The target is a DUF2255 family protein from a Gammaproteobacteria bacterium, and the sequence shown may be one domain of it.

Target sequence: MGGRAGGARRGTVSRVPDDWGFSDAVDTVQLETGADAYSVNVWGVAVGPHFYVASSRGGGSRWAQHIVQTPVVRLRIDDAVYPLRASRVEDEAELATVTAAYVRKYEVEQGENFVTTAWVFRLDAREGS

The site brings together several kinds of surface. Tyr38, Ser39, Val40, Asn41 and Val42 form a strand edge with exposed backbone. Trp43, Ala54, Phe114 and Ala118 offer a greasy patch. Around these lie charged residues: Asp27, Glu107, Glu109 and Glu112 are acidic, while Arg57 is basic.

The binder is a minibinder of 63 residues.

Starting binder sequence: DDLPDIDLWVMLGTFKKLAPELYERFRRGEINSAIVPWVDDGRRYYIHFYRKDGLIEYRIIRA

Backbone model:
């Protein structure tokens, strides 16, 4: 059961890489969530073989709630679209590593909202995609 | 008109780039409300950044 209908006409659906290092040069990415392709502009970081995005509003964002309902997402980096599955990161060591990656890539204080309110999602290849 | 939803961190990054001195005053809590002009895809907007219940929020206003 592949996700072939409709999506292939919109742009370049790309193989999911196991190294997202190329994304370091891309400031803002787009994440599509939910059945109606709701889109949000977010920051994202590569750590190890994984790509991560975060809801600065935690569970208070529409797109984070879409992921709670169904973890099927599409990540767009420039012209490439990657079909992925999102899972919330709750492990403290993983969160710390991802936080350091955000600080390094974006050179900003993540402030009060990152530590207390943000939800971090790891994006992985879908099973059977 | 058809702006996608934009995460707060992306907008704060934009604030810092557009008005770095105003951004630092807001970040430090010297001011709790700021309005920053912003142009996106040829359209003019204002972004209102404010603190509510200890959290930073924003709204986009057509110019």
């Amino acid at each position: 059961m592949g996700g072939r209908a409709g999506g292939a006409r919109r742009g370049t659906v790309s193989r999911v890489p196991d190294d997202w290092g190329f994304s370091d040069a891309v400031d803002t990415v787009q994440l599509e969530t939910g059945a109606d392709a709701y889109s949000v502009n977010v920051w994202g970081v590569a750590v190890g073989p994984h790509f991560y995005v975060a809801s600065s509003r935690g569970g208070g964002s529409r797109w984070a709630q879409h992921i709670v309902q169904t973890p099927v997402v599409r990540l767009r980096i420039d012209d490439a679209v990657y079909p992925l599955r999102a899972s919330r990161v709750e492990d403290e060591a993983e969160l710390a590593t991802v936080t350091a990656a955000y600080v390094r890539k974006y050179e900003v204080e993540q402030g009060e909202n990152f530590v207390t309110t943000a939800w971090v999602f790891r994006l992985d290849a879908r099973e059977g995609s | 008109d058809d702006l996608p939803d934009i995460d707060l961190w992306v907008m704060l990054g934009t604030f810092k780039k557009l008005a770095p001195e105003l951004y630092e005053r807001f970040r430090r809590g010297e001011i709790n409300s700021a309005i920053v002009p912003w142009v996106d895809d040829g359209r003019r907007y204002y972004i209102h950044f404010y603190r509510k219940d200890g959290l930073i929020e924003y709204r986009i206003i057509r110019a």

In the starting model, the binder's loop at Asp5, Ile6 and Asp7 runs along the target's Tyr38 to Val42 strand. The helix that follows places Trp9 against the target's Trp43, Ala54, Ser56, Phe114 and Ala118, and Val10 against Thr28, Val42 and Trp43. Lys17 forms a salt bridge with Asp27.

Both the structures and the verdicts here are computed: they reflect how good an interface looks to a model, and no experiment stands behind them. Each round alters the template, meaning the best design so far. Try to guess each outcome before reading the result.

## Round 1: positions 8 and 16

What happens when two helix residues are swapped for close relatives? The changes are p.Leu8Val and p.Lys16Arg. In the template, Leu8 makes a hydrogen bond to the target's Ser56 through its backbone, and the Lys16 side chain hydrogen-bonds to the backbone of Glu107.

Result: the pair is predicted to be beneficial, and it becomes the template. Val8 now rests against the target's Arg57, while Arg16 keeps the bond to the Glu107 backbone. Arginine preserves the positive charge beside an acidic residue, which may help, but the round cannot divide the credit between the two changes.

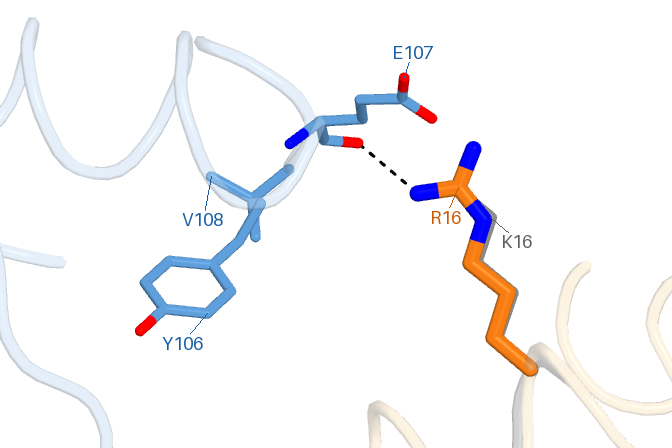
Close-up of p.Lys16Arg near the target's Tyr106, Glu107 and Val108, with the old side chain in gray, the new one in orange and target residues in blue. Each close-up shows one of several predicted models, with close polar atoms joined by dashes; some don't hold up in repeat predictions, and the text doesn't count them.

## Round 2: positions 40 and 57

Does an aromatic ring suit the place facing the target's Arg57? The changes are p.Glu57Tyr, on a binder strand, and p.Asp40Ser, on another. Glu57 forms a salt bridge with Arg57; Asp40 has no steady contact with the target.

Result: together they are predicted to destabilize the complex, so the template stays. Tyr57 still lies against Arg57, but the salt bridge is gone, and Val8 loses its own contact with that arginine. The likely reason is the missing negative charge, though Ser40, which touches nothing, cannot be ruled out as a contributor.

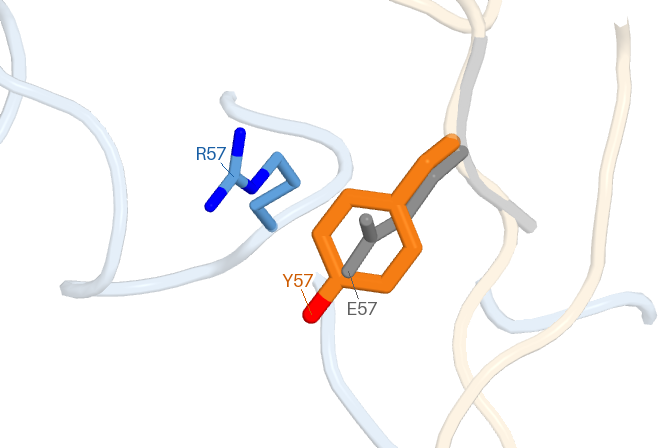
Close-up of p.Glu57Tyr beside the target's Arg57.

## Round 3: positions 5 and 17

Can the binder trade polar side chains for plain hydrophobic ones here? The changes are p.Asp5Phe and p.Lys17Ala. Asp5 hydrogen-bonds to the target's Tyr38, packs on Tyr38 and Val40, and pairs backbone to backbone with Asn41. Lys17 holds its salt bridge with Asp27.

Result: the pair is predicted to be strongly deleterious, and the template is unchanged. Phe5 keeps the packing and the backbone pairing but not the hydrogen bond to Tyr38, and Ala17 reaches nothing. Losing a polar contact and a charge pair together probably costs more than the added ring returns; which loss matters more stays open.

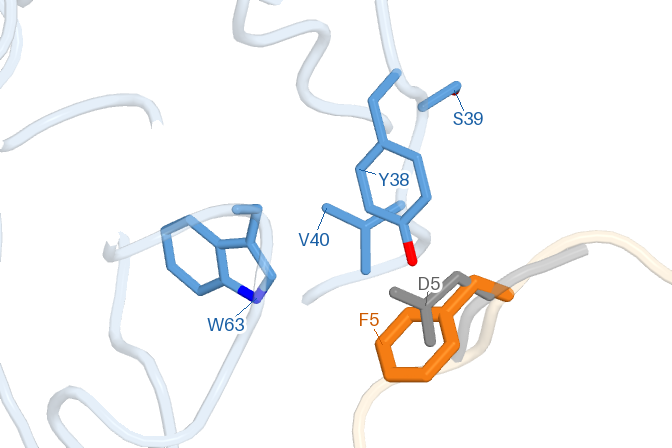
Close-up of p.Asp5Phe near the target's Tyr38, Ser39, Val40 and Trp63.

## Round 4: position 4

Is there something to gain from a polar side chain at the start of the binding loop? The single change is p.Pro4Gln. Pro4 only grazes the target's Asn41.

Result: the change is predicted to be neutral, and the template stays. Gln4 does find new partners, hydrogen-bonding to and packing on Ser39, and the backbone of Asp5 adds a hydrogen bond to Asn41. A polar side chain suits a serine, yet the extra contacts bring no clear predicted advantage.

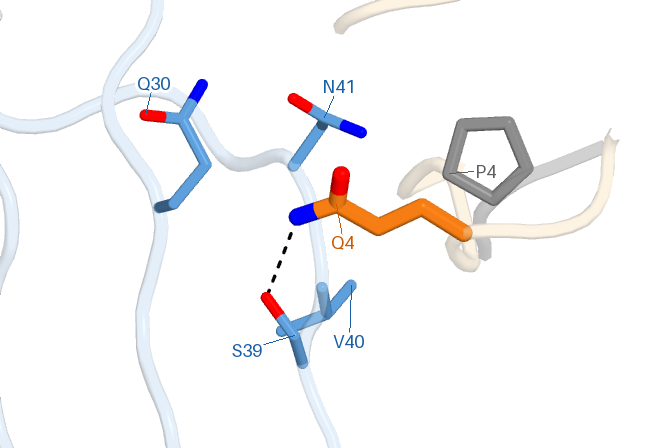
Close-up of p.Pro4Gln near the target's Gln30, Ser39, Val40 and Asn41.

## Round 5: positions 4 and 40

What if the glutamine comes with a second change, away from the interface? The changes are p.Pro4Gln again and p.Asp40His. As before, Pro4 grazes Asn41 and Asp40 has no steady target contact.

Result: the pair is predicted to be beneficial and becomes the template. Gln4 makes the same contacts with Ser39 as in the previous round, and Asp5 again gains its backbone bond to Asn41. His40 touches nothing. Since glutamine alone is neutral, the histidine appears to matter, at least alongside it, but the contacts do not show why.

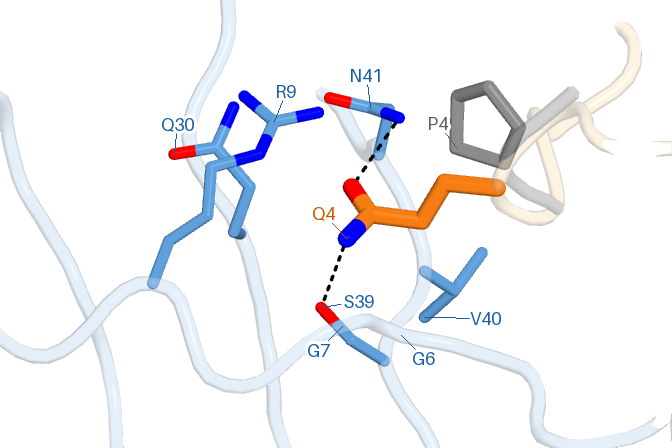
Close-up of p.Pro4Gln near the target's Gly6, Gly7, Arg9, Gln30, Ser39, Val40 and Asn41.

## Round 6: position 55

Would a larger hydrophobic residue fill the space near the target's Asn113 and Thr117? The change is p.Leu55Phe. Leu55 sits on a binder strand and has only light contact with those two residues.

Result: phenylalanine is predicted to be deleterious, so the template remains as it was. Phe55 still meets Thr117 only lightly and no longer reaches Asn113. Elsewhere, Val8 loses both its backbone bond to Ser56 and its packing on Arg57. The ring's bulk may be poorly accommodated here.

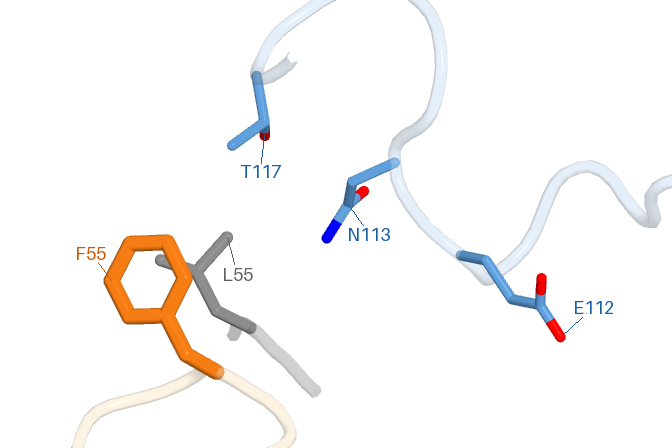
Close-up of p.Leu55Phe near the target's Glu112, Asn113 and Thr117.

## Round 7: positions 8 and 16

How do two bulky hydrophobic residues fare on the first helix? The changes are p.Val8Met and p.Arg16Phe. Val8 bonds to Ser56 through its backbone and packs on Arg57; the Arg16 side chain bonds to the backbone of Glu107.

Result: the two are predicted to destabilize the complex severely, and the template holds. Met8 keeps the backbone bond but leaves Arg57, and Phe16 has no steady contact. Phenylalanine cannot replace arginine's charge or its hydrogen bond, a plausible cause, though methionine may share the blame.

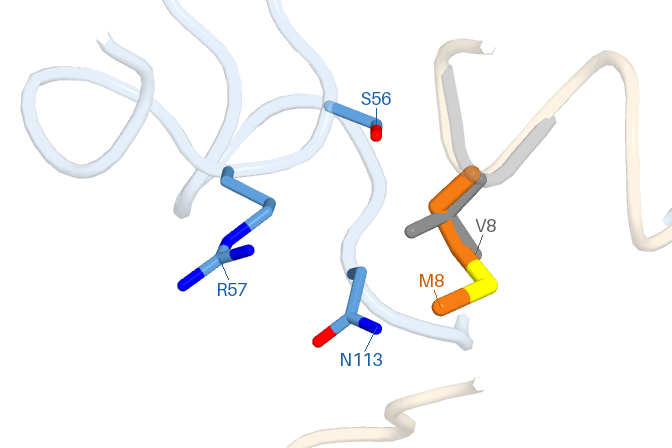
Close-up of p.Val8Met near the target's Ser56, Arg57 and Asn113.

## Round 8: positions 27 and 58

Can two residues at the rim be exchanged without harm? The changes are p.Arg27Lys and p.Tyr58Met. Arg27, on the second helix, packs on the target's Glu109. Tyr58 lightly touches Arg57.

Result: the combination is predicted to be deleterious, and the template does not move. Lys27 leaves Glu109 for a faint contact with Glu112, and Met58 touches Arg57 as lightly as tyrosine did. Leu55 even gains packing on Thr117. The contacts alone do not settle which change does the harm.

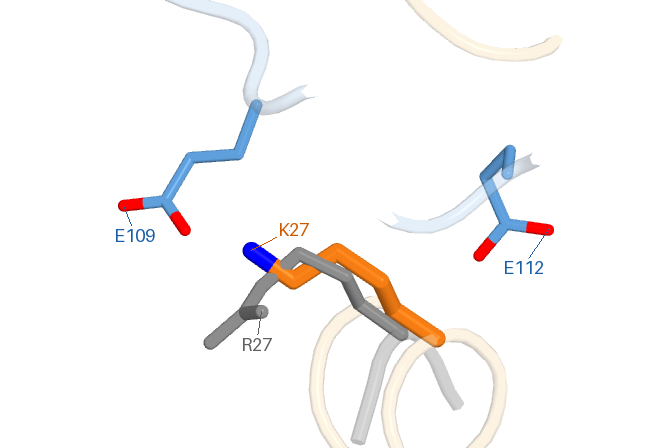
Close-up of p.Arg27Lys near the target's Glu109 and Glu112.

## Round 9: position 56

What does proline do in the binder's last strand? The change is p.Ile56Pro. Ile56 offers the target a backbone hydrogen bond to Asn113.

Result: proline is predicted to stabilize the complex, and it joins the template. Curiously, Pro56 has no steady target contact, so the bond to Asn113 disappears without replacement. The contacts do not explain the gain.

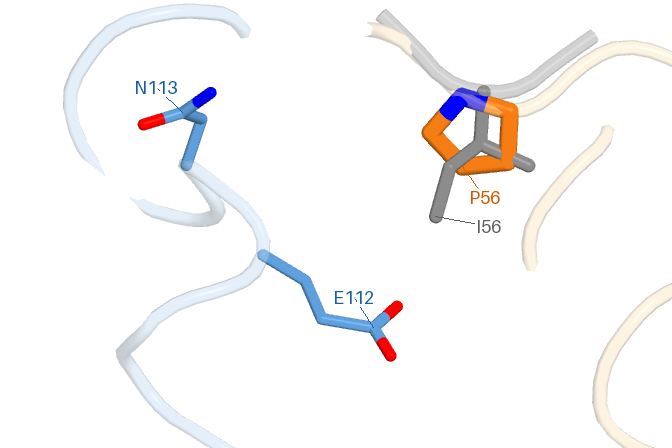
Close-up of p.Ile56Pro near the target's Glu112 and Asn113.

## Round 10: position 10

Is there room for a longer side chain beside the target's Trp43? The change is p.Val10Met. Val10 packs on Thr28, Val42 and Trp43.

Result: methionine is predicted to be strongly deleterious, leaving the template in place. The binder shifts on the target. Met10 keeps Val42 and Trp43 but exchanges Thr28 for Asn41, Gln4 loses Ser39 and bonds to Arg57 through its backbone instead, and Asp5 no longer packs on Val40. The longer side chain probably does not fit the original arrangement.

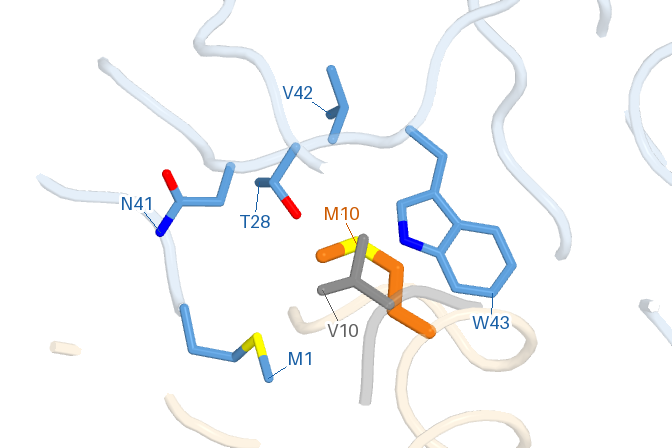
Close-up of p.Val10Met near the target's Met1, Thr28, Asn41, Val42 and Trp43.

## Round 11: position 10

And a compact, rigid residue at the same place? The change is p.Val10Pro, replacing the valine that packs on Thr28, Val42 and Trp43.

Result: this too is predicted to destabilize the complex badly, and the template stands. Pro10 touches the same three residues, so the trouble seems to lie nearby. Asp7 loses its side-chain hydrogen bonds to Ser56 and gains one to Trp63, while Asp5 loses its packing on Val40. Those lost polar contacts are a likely part of the cost.

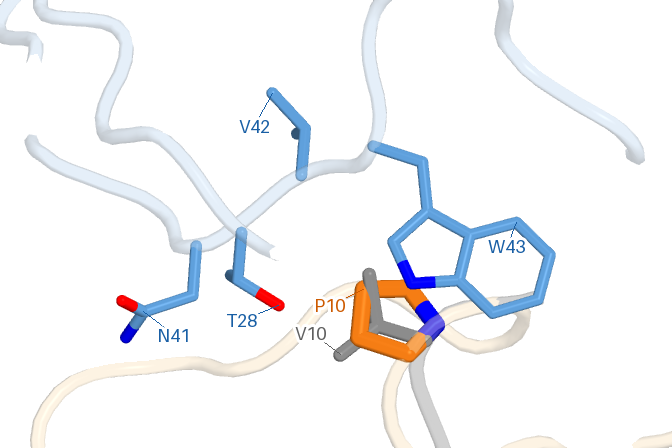
Close-up of p.Val10Pro near the target's Thr28, Asn41, Val42 and Trp43.

## Round 12: positions 12 and 56

Do residues without target contacts matter? The changes are p.Leu12Ala, on the first helix, and p.Pro56Arg. Neither Leu12 nor Pro56 has a steady contact with the target.

Result: the pair is predicted to be deleterious, and the template is kept. Ala12 and Arg56 touch nothing steadily either, so the contacts offer no explanation and the two effects cannot be separated.

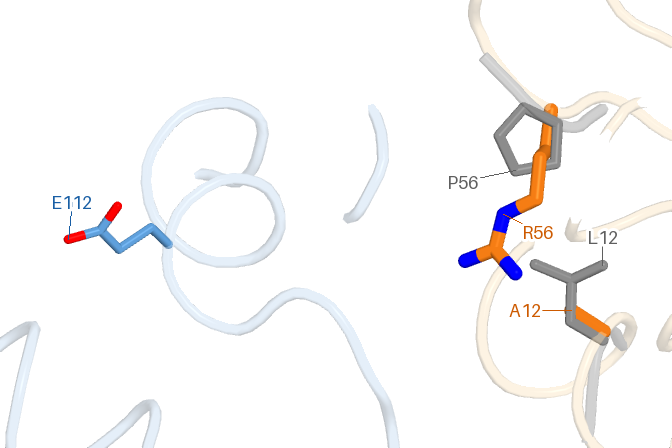
Close-up of p.Pro56Arg and p.Leu12Ala, with the target's Glu112.

## Round 13: positions 4 and 6

How much freedom does the binding loop have? The changes are p.Gln4Tyr and p.Ile6Pro. Gln4 hydrogen-bonds to Ser39 and Asn41 and packs on Ser39; Ile6 packs on Asn41.

Result: the predicted effect is strongly deleterious, and the template survives. Tyr4 packs on Asn41 but gives up the hydrogen bonds, and Pro6 hardly meets that residue. Between them, Asp5 loses its backbone bonds to Asn41, and Arg27 also leaves Glu109. The loss of polar contacts along the strand is the probable cause, shared in unknown proportion.

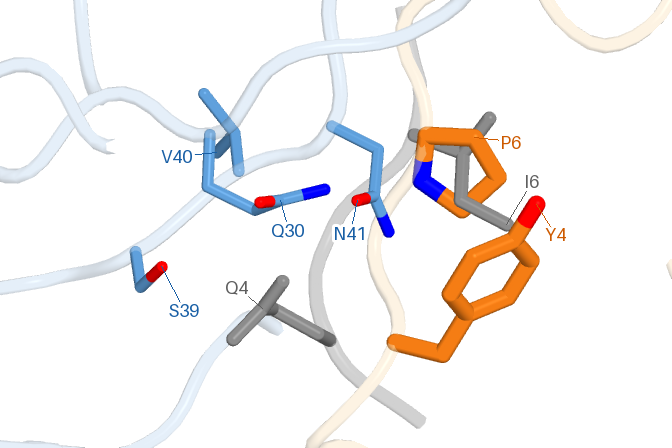
Close-up of p.Gln4Tyr and p.Ile6Pro near the target's Gln30, Ser39, Val40 and Asn41.

## Round 14: position 10

Would leucine, only slightly larger than valine, be tolerated? The change is p.Val10Leu, at the residue packed on Thr28, Val42 and Trp43.

Result: leucine is predicted to be strongly deleterious, and the template stays. The binder shifts again: Leu10 gives up Thr28 for Asn41, Gln4 loses Ser39, and Asp5 loses its backbone-to-backbone pairing with Asn41 while its side chain turns to the backbone of Arg62 and Trp63. Even modest extra bulk seems too much here.

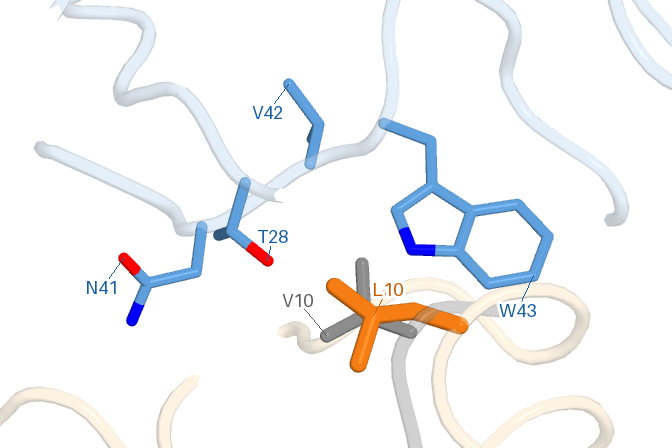
Close-up of p.Val10Leu near the target's Thr28, Asn41, Val42 and Trp43.

## Round 15: position 27

What does the lysine from round 8 do on its own? The change is p.Arg27Lys, and Arg27 packs on Glu109.

Result: it is predicted to be neutral, so the template is not replaced. Lys27 forms a salt bridge with Glu109, and either positive charge suits this acidic residue. The harm in round 8 therefore points towards p.Tyr58Met, although the template has changed since then.

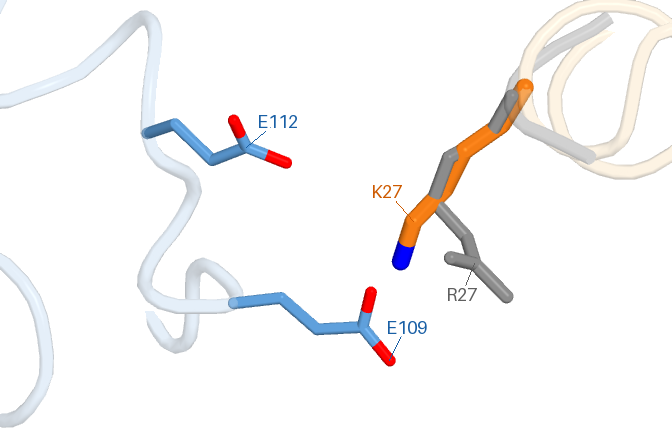
Close-up of p.Arg27Lys near the target's Glu109 and Glu112.

## Round 16: positions 7 and 16

What if the charge in the loop is reversed? The changes are p.Asp7Lys and p.Arg16Tyr. Asp7 pairs backbone to backbone with Asn41, packs on Val42 and Ser56, and hydrogen-bonds to the side chain and backbone of Ser56. The Arg16 side chain bonds to the backbone of Tyr106 and Glu107.

Result: the pair is predicted to be severely deleterious, and the template remains. The model no longer places the binder reliably, so no new contacts can be read. Replacing a negative side chain with a positive one probably disrupts the bonding to Ser56, but the loss of Arg16 may contribute just as much.

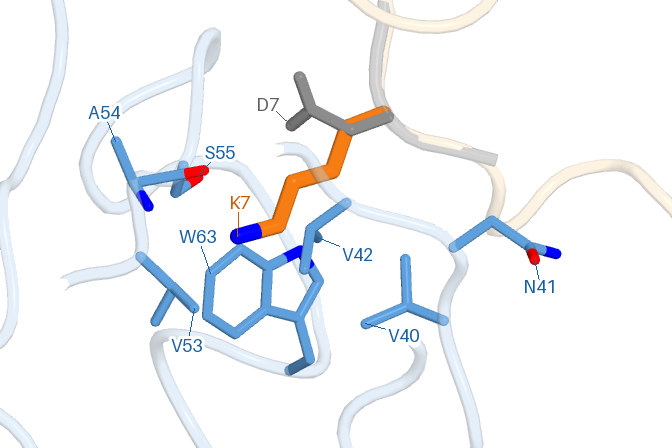
Close-up of p.Asp7Lys, laid onto the template's pose, near the target's Val40, Asn41, Val42, Val53, Ala54, Ser55 and Trp63.

## Round 17: position 55

Can a flexible hydrophobic residue stand in for leucine? The change is p.Leu55Met. Leu55 now packs on both Asn113 and Thr117.

Result: methionine is predicted to be neutral, and the template keeps its leucine. Met55 still packs on Thr117 but not on Asn113. Its similar size and greasy character may explain the tolerance.

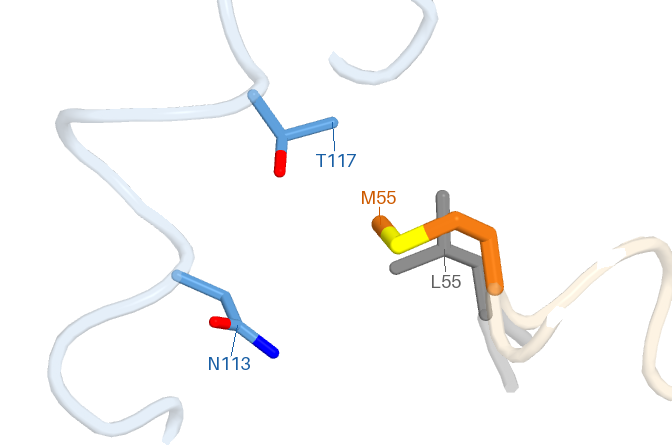
Close-up of p.Leu55Met near the target's Asn113 and Thr117.

## The best design

The best design is the template left standing after round 9. It carries p.Pro4Gln, p.Leu8Val, p.Lys16Arg, p.Asp40His and p.Ile56Pro, and is predicted to be a large improvement on the start.

Final binder sequence: DDLQDIDVWVMLGTFRKLAPELYERFRRGEINSAIVPWVHDGRRYYIHFYRKDGLPEYRIIRA

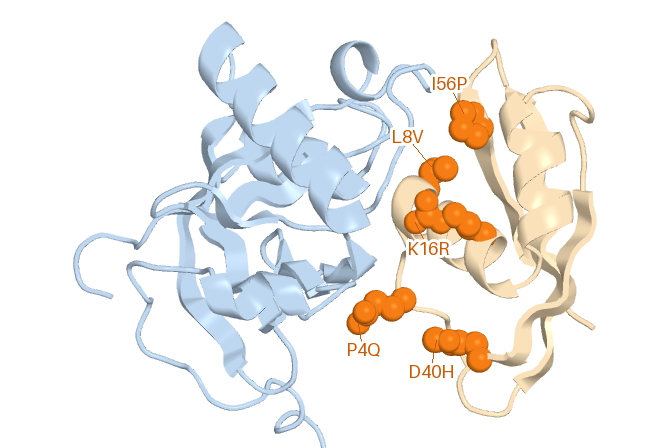
The whole final complex, with the target in pale blue, the binder in pale orange and the side chains that differ from the start as orange spheres.

## What this target wants from a binder

The predictions favor a polar loop along the target's Tyr38 to Val42 strand. Asp5 and Asp7 combine backbone pairing with side-chain hydrogen bonds, and replacing either, always alongside another change, goes badly. Gln4 adds polar contacts, though alone it is neutral.

Position 10 gives the clearest lesson: keep valine. Methionine, leucine and proline each fail there alone. Trp9 fills the greasy patch but is never varied, so its importance is only inferred.

Around the edge, matching charge is favored: Lys17 towards Asp27, Glu57 towards Arg57, and arginine or lysine at 27 towards Glu109. Position 16 seems to want a positive side chain that can hydrogen-bond; both aromatic replacements sit in failing pairs. At 55, leucine or methionine is preferred to phenylalanine.

Finally, His40 and Pro56 accompany predicted gains without touching the target, a reminder that contacts do not tell the whole story.